# Fitting an antibody to a DUF971 domain

How does an antibody grip a surface where greasy side chains sit right beside acidic ones? This site on a DUF971 domain-containing protein presents a tryptophan and a leucine in a loop with two carboxylates, along with hydroxyl groups and further nonpolar residues. Covering the oily parts risks stripping water from their polar neighbours.

The target sequence: MNAHAAVRPRAIKKIGASELHILWSDGHTSIYRASYLRRHCRCALCVDEWTGRPLLAPEAIPDDLTIVSVELVGQYALHFQWSDGHSTGIYPFAQLRALCPCEQCAGASSSHAPLT

The starting antibody Fv: VH: QVQLQQSDAELVKPGASVKISCKASGYIFLEKVMHWAKQKPEQGLEWIGYIIPVNGKGKYNEKFKGKATLTADKSSSTAYMQLNSLTSEDSAVYFCKRGRKDHWGQGTTLTVSS VL: DIQMTQSPASLSVSVGETVTITCRASENIKDNLAWYQQKQGKSPQLLVYAASKLADGVPSRFSGSGSGTQYSLKINSLQSEDFGSYYCQHKEGLILTFGGGTRLEIK

Co-folded model of the target and the binder:
Amino acid sequence: MNAHAAVRPRAIKKIGASELHILWSDGHTSIYRASYLRRHCRCALCVDEWTGRPLLAPEAIPDDLTIVSVELVGQYALHFQWSDGHSTGIYPFAQLRALCPCEQCAGASSSHAPLT
Amino acid sequence: QVQLQQSDAELVKPGASVKISCKASGYIFLEKVMHWAKQKPEQGLEWIGYIIPVNGKGKYNEKFKGKATLTADKSSSTAYMQLNSLTSEDSAVYFCKRGRKDHWGQGTTLTVSS
Amino acid sequence: DIQMTQSPASLSVSVGETVTITCRASENIKDNLAWYQQKQGKSPQLLVYAASKLADGVPSRFSGSGSGTQYSLKINSLQSEDFGSYYCQHKEGLILTFGGGTRLEIK
């Protein structure tokens, strides 16, 4: 079920204003666009805490969203400040690994295709 | 299992300040919002506000602006509420409550008496 | 500002009876409503969320219903442990509003 729960980042790099690159301990490299990660925020302002229903309309997030800052939370997550002013959520490493948008990871997963 | 352990009851004089703590365990503290509520005897529950532990931002019920200050300490997984310029109207039980379904602290009784 | 009006304020009933408590909102709250039980000297405990979803471990004699501006909590076959106070709570984003409460007493 949670096939990526054991992986940890070996390197985390912000590339330009809108990309995050993570090299994982399993050797995989994930490349995330800021807008993609922002659309997957699980905080209480983005996902209804009672029902799990999305509160965030994906089209409200611009494709050119930027990462203002990124920092580690303990040894288990990242915290972002986004250019739209949002900074409410954290992204555990297991969640980030599961969200990898590459063709191998994305092709096996959801009915909702990753954006750019 | 989720626990919210609040600090002990307080007996204080008018005009003082008090800081009530709410220590969280059994979940990732920085993932969830923390709410605070007030309950006076023979009265219902009043929402005071919330704090977002990861970024320190929050929002207050207008009635409690200037009265309550909400903070969080990431390293100790503890939320705090400070109440200022205390009067007898502040005598109540105060609860912390995690966002999501149902996890409340046990309550902290504040008695403001001369 | 959304106002929540809960009724009745108190109710005296016997074990085995069926009880209905109502909560009215000043505008459509789109099922963003919870019900809590609070026994004397204890913290509130969630009974129902999202208007009609029963919280884990809550007996099936409790049910929530309603939509729009009017919501109800129903207790079938009241048990002795069900006496206490009940509160509805509206949630708009992270802003909470409680109803005035209903005290349920043994007749």

HC and LC mark the binder's heavy and light chains, each numbered sequentially. All structures and binding effects here are computed, and none has been tested at the bench. Each step makes a mutation in the baseline, the best design so far.

## CDR-H2 and CDR-L3

Does aspartate in place of HC Asn55, in CDR-H2, reduce affinity for the target? No, it raises the predicted affinity and enters the baseline. Asparagine hydrogen-bonds to both the side chain and backbone of target Ser87. Aspartate gives up the backbone bond but settles against target Ser87 and Thr88, while HC Lys57 gains its own bond to Ser87. The carboxylate may help organize this polar cluster.

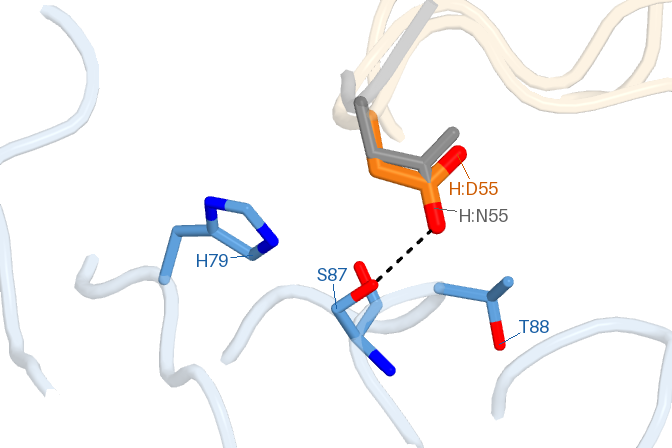
Aspartate (orange) in place of HC Asn55 (gray), with target His79, Ser87 and Thr88 (blue). These views use one predicted model apiece and draw its polar contacts as dashes; the description keeps to bonds found in a majority of the models.

Before we order proline in place of LC Lys91, in CDR-L3, does it hurt binding? Yes, predicted binding suffers, so lysine stays. Both residues lie against target Trp50, but only lysine forms a salt bridge with target Asp48. HC Arg100 picks up contacts with both target residues, apparently without making up the loss. Proline may also constrain the loop.

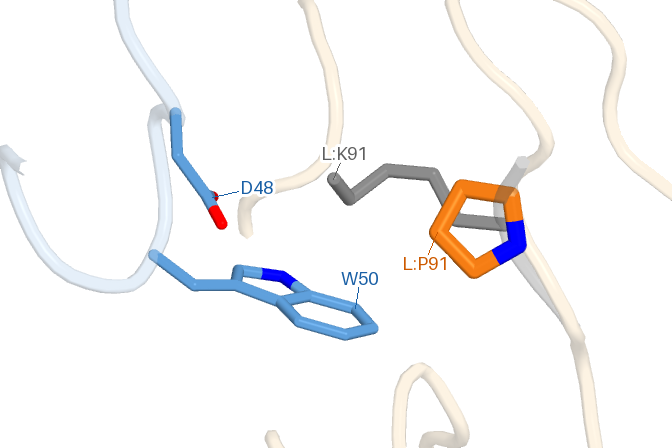
Proline in place of LC Lys91, with target Asp48 and Trp50.

## CDR-H1 and CDR-H3

Is the variant with isoleucine in place of HC Leu30, in CDR-H1, predicted to bind more strongly? No, it appears comparable, and the baseline stands. Leucine only grazes target Val73, Tyr76 and Ile90, whereas isoleucine rests against Val73 and Ile90. Meanwhile HC Glu31 trades its contact with target Ile90 for a hydrogen bond to Tyr76, so the changes may cancel.

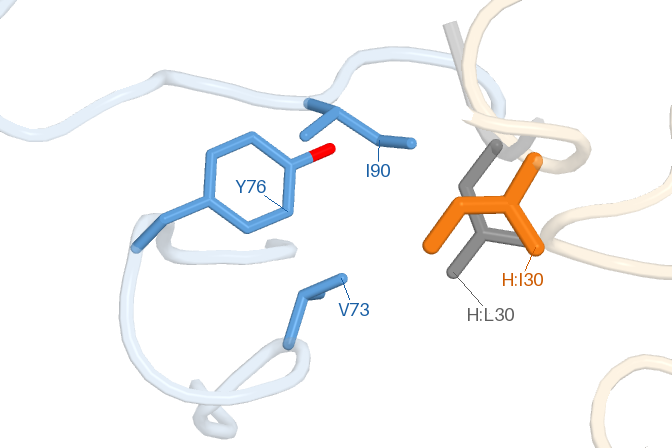
Isoleucine in place of HC Leu30, with target Val73, Tyr76 and Ile90.

What happens when the binder carries glutamate in place of HC Gly99, in CDR-H3? Binding is predicted to deteriorate sharply, and glycine stays. Glycine just brushes target Glu49, but glutamate brings another negative charge close to it. Repulsion is the likely cause, perhaps with crowding. The disturbance reaches CDR-H2, where HC Asp55 loses its packing against target Ser87 and Thr88, and HC Lys57 its bond to Ser87.

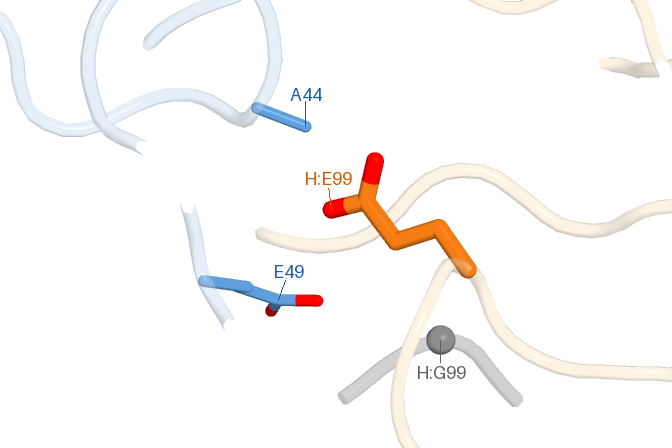
Glutamate in place of HC Gly99, with target Ala44 and Glu49.

Were the binder to carry phenylalanine in place of HC Ile28, in CDR-H1, how would it fare? Worse than the baseline, by prediction, so isoleucine remains. Either side chain leans on target Tyr76. Two aromatic rings can pair well, but no new contact appears, and the contacts leave the decline unexplained.

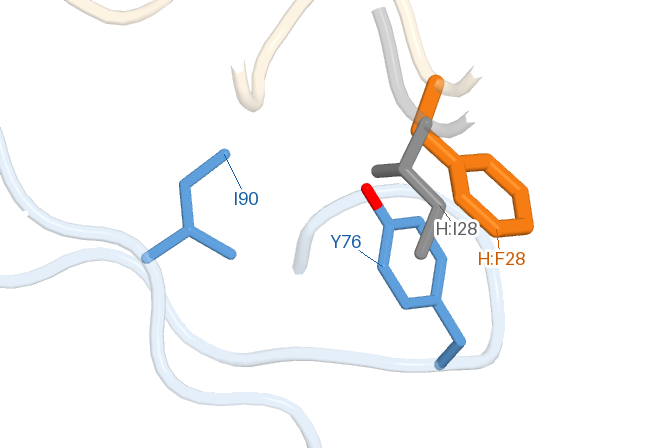
Phenylalanine in place of HC Ile28, with target Tyr76 and Ile90.

Does glycine in place of HC Arg100, in CDR-H3, reduce affinity? No, computed affinity rises, and the mutation joins the baseline. Going into this step, arginine lies against target Glu49 without a salt bridge. Glycine instead hydrogen-bonds to Glu49 through its backbone, a contact arginine also makes in the starting design. Its flexibility may make that bond easier to hold. A positive side chain near an acid is not automatically an asset.

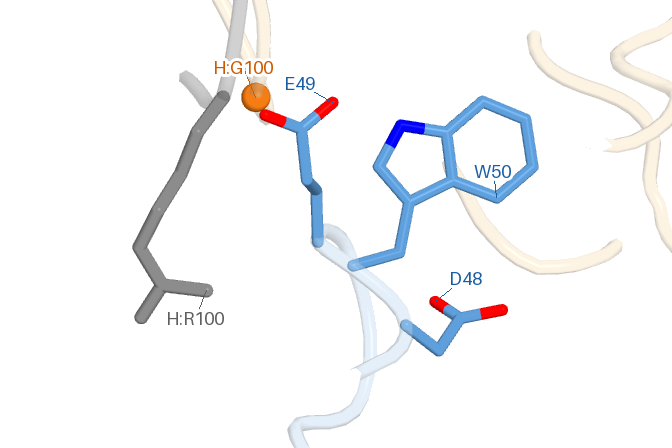
Glycine in place of HC Arg100, with target Asp48, Glu49 and Trp50.

## CDR-L1 and CDR-H1

Before arginine in place of LC Asp31, in CDR-L1, goes on the order sheet, does it hurt binding? No, it is predicted to be essentially neutral, and is not carried forward. Aspartate has only a glancing contact with target Trp50, and arginine finds no lasting partner. The position is probably too remote from the target's acids for charge to matter.

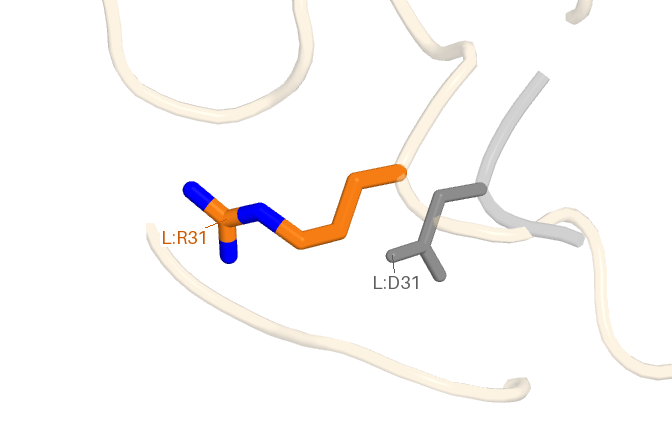
Arginine in place of LC Asp31, with no target residue near enough to draw.

Is phenylalanine in place of HC Ile28 predicted to strengthen binding on the present baseline? No, it appears comparable, and isoleucine stays. Both residues again meet target Tyr76. The contacts do not tell us why the earlier penalty disappears, but the ring offers no advantage in either background.

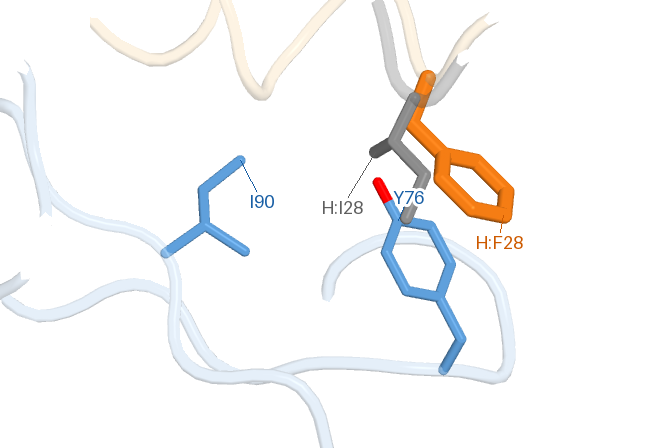
Phenylalanine in place of HC Ile28, with target Tyr76 and Ile90.

## Back to CDR-H2 and CDR-L3

What happens with phenylalanine in place of HC Ile52, in CDR-H2? Modelled binding improves, and this becomes the baseline. Isoleucine contacts target Thr88; phenylalanine keeps that contact and reaches target Ala44 and Leu45 too. HC Lys57 also gains a hydrogen bond to the backbone of target Gly85. The ring probably helps by spanning two stretches of target loop and shielding more nonpolar surface from water.

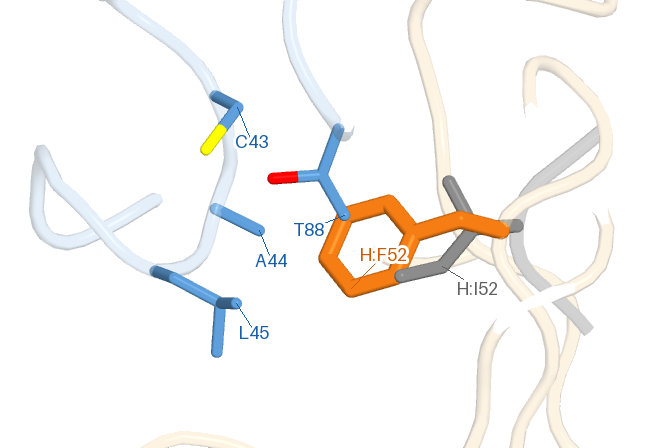
Phenylalanine in place of HC Ile52, with target Cys43, Ala44, Leu45 and Thr88.

Were CDR-H2 to carry threonine in place of HC Asp55, how would the binder fare? It is expected to be on par with the baseline, which keeps aspartate. Threonine still nestles against target Ser87 and Thr88 but drops the hydrogen bond, and HC Lys57 loses its bonds to target Gly85 and Ser87. A new contact between HC Lys101 and target Trp50 may compensate, or those bonds may be worth little in competition with water.

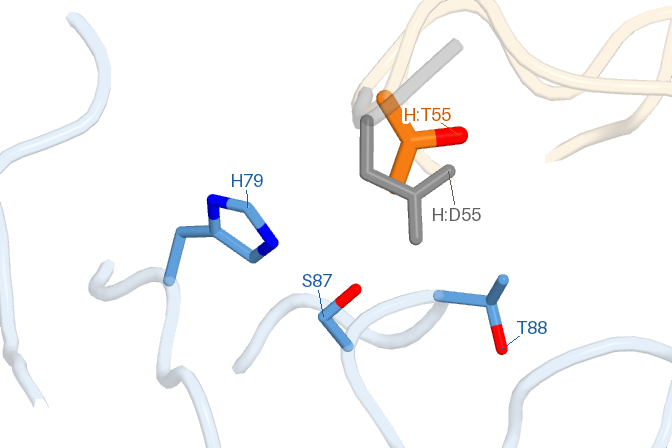
Threonine in place of HC Asp55, with target His79, Ser87 and Thr88.

Does phenylalanine in place of LC Leu94, in CDR-L3, reduce affinity? Yes, predicted affinity falls, so leucine is retained. Both side chains cover target Ala44 and Leu45. Although HC Lys101 gains contact with target Trp50, HC Asp55 comes away from target Thr88 and HC Lys57 loses its bond to target Gly85. With HC Phe52 already on this patch, another ring may crowd it and displace CDR-H2.

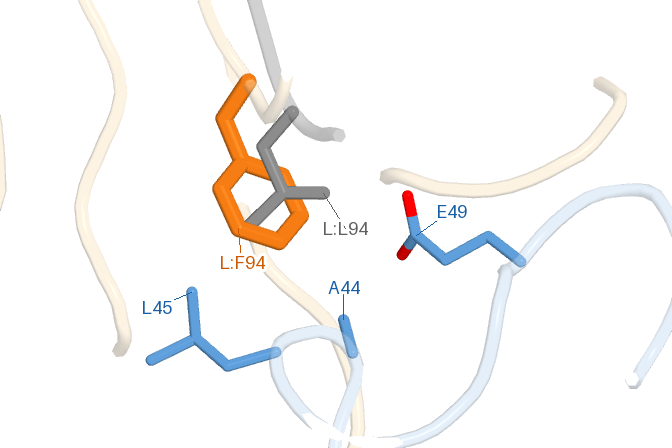
Phenylalanine in place of LC Leu94, with target Ala44, Leu45 and Glu49.

## Along CDR-H1 and across to CDR-L3

Before we order asparagine in place of HC Glu31, in CDR-H1, does it hurt binding? No, the computed effect is essentially neutral, and glutamate stays. Both residues rest on target Ile90. That hydrocarbon side chain offers no partner for a charge, which may be why a neutral amide serves equally well.

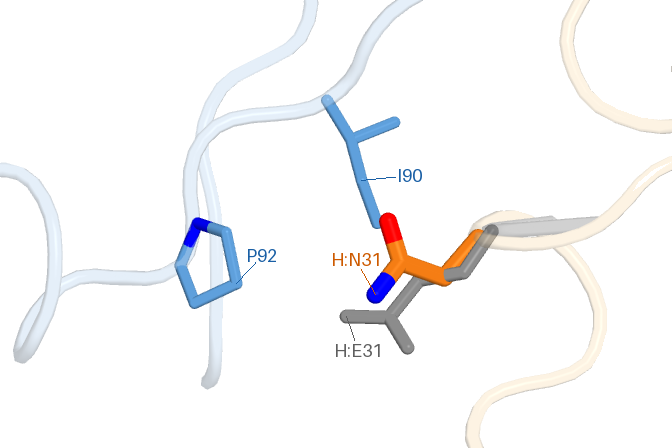
Asparagine in place of HC Glu31, with target Ile90 and Pro92.

Is the variant with valine in place of HC Leu30 predicted to bind more strongly? No, it appears comparable, so leucine remains. Valine sits against target Ile90, where leucine only skims Val73 and Ile90. HC Glu31 again leaves target Ile90 for Tyr76. Both beta-branched replacements thus seem to redistribute contacts between neighbours without a net gain.

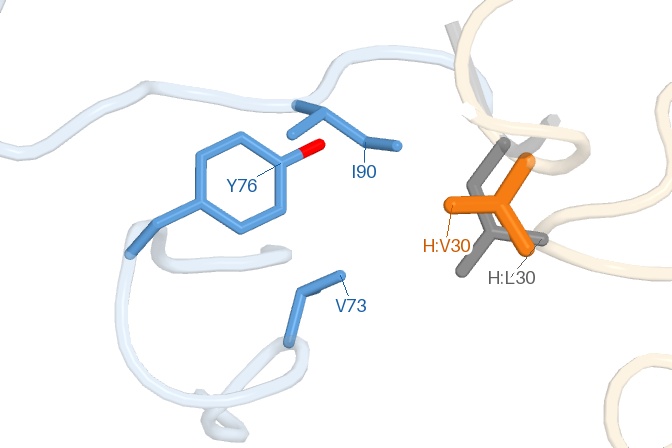
Valine in place of HC Leu30, with target Val73, Tyr76 and Ile90.

What happens when CDR-H1 carries glutamate in place of HC Lys32? Predicted binding stays level, and the baseline is unchanged. Lysine scarcely reaches target Glu49, and glutamate makes no persistent target contact. Unlike the acid at HC position 99, this one can presumably keep its distance from Glu49.

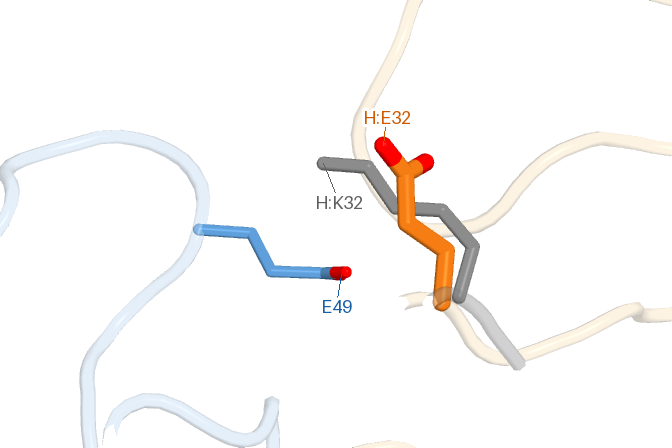
Glutamate in place of HC Lys32, with target Glu49.

Were the binder to carry methionine in place of LC Gln89, in CDR-L3, how would it fare? The prediction puts it on par with the baseline, so glutamine stays. Methionine turns a marginal contact with target Trp50 into closer packing. Its sulfur-bearing side chain generally suits an indole, and the contacts do not explain why no benefit follows.

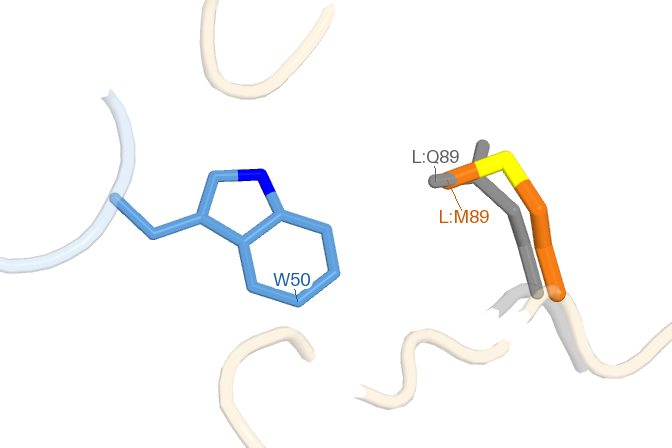
Methionine in place of LC Gln89, with target Trp50.

## The whole interface

The best design carries phenylalanine in place of HC Ile52, aspartate in place of HC Asn55 and glycine in place of HC Arg100. It is predicted to bind far better than the starting antibody, and its interface is modelled with confidence.

Its sequence: VH: QVQLQQSDAELVKPGASVKISCKASGYIFLEKVMHWAKQKPEQGLEWIGYIFPVDGKGKYNEKFKGKATLTADKSSSTAYMQLNSLTSEDSAVYFCKRGGKDHWGQGTTLTVSS VL: DIQMTQSPASLSVSVGETVTITCRASENIKDNLAWYQQKQGKSPQLLVYAASKLADGVPSRFSGSGSGTQYSLKINSLQSEDFGSYYCQHKEGLILTFGGGTRLEIK

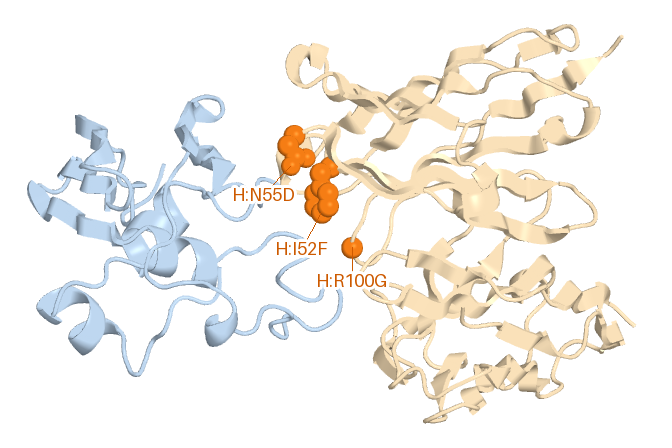
The final complex, with the target pale blue, the binder pale orange and side chains that differ from the start as orange spheres.

So what does this target want? Over its Ala44 and Leu45, the predictions favor an aromatic ring at HC position 52, reaching across from target Thr88, together with leucine at LC position 94. Beside target Ser87, they favor aspartate at HC position 55 over asparagine, with threonine comparable to aspartate and HC Lys57 supplying nearby hydrogen bonds.

At the acidic loop, they favor LC Lys91 paired with target Asp48, and glycines at HC positions 99 and 100 beside target Glu49. LC Ala34 and LC Tyr49 cover target Trp50, and HC Val54 meets target His79, Thr88 and Ile90, though no step tests alternatives there. HC Ile28 suffices against target Tyr76, while the mutations tried at HC positions 30 to 32 and LC positions 31 and 89 change little.

The predictions argue most strongly against glutamate at HC position 99, and also against proline at LC position 91 and phenylalanine at LC position 94. They favor a larger ring where it reaches new nonpolar surface, and offer no reward where it merely repeats an existing contact.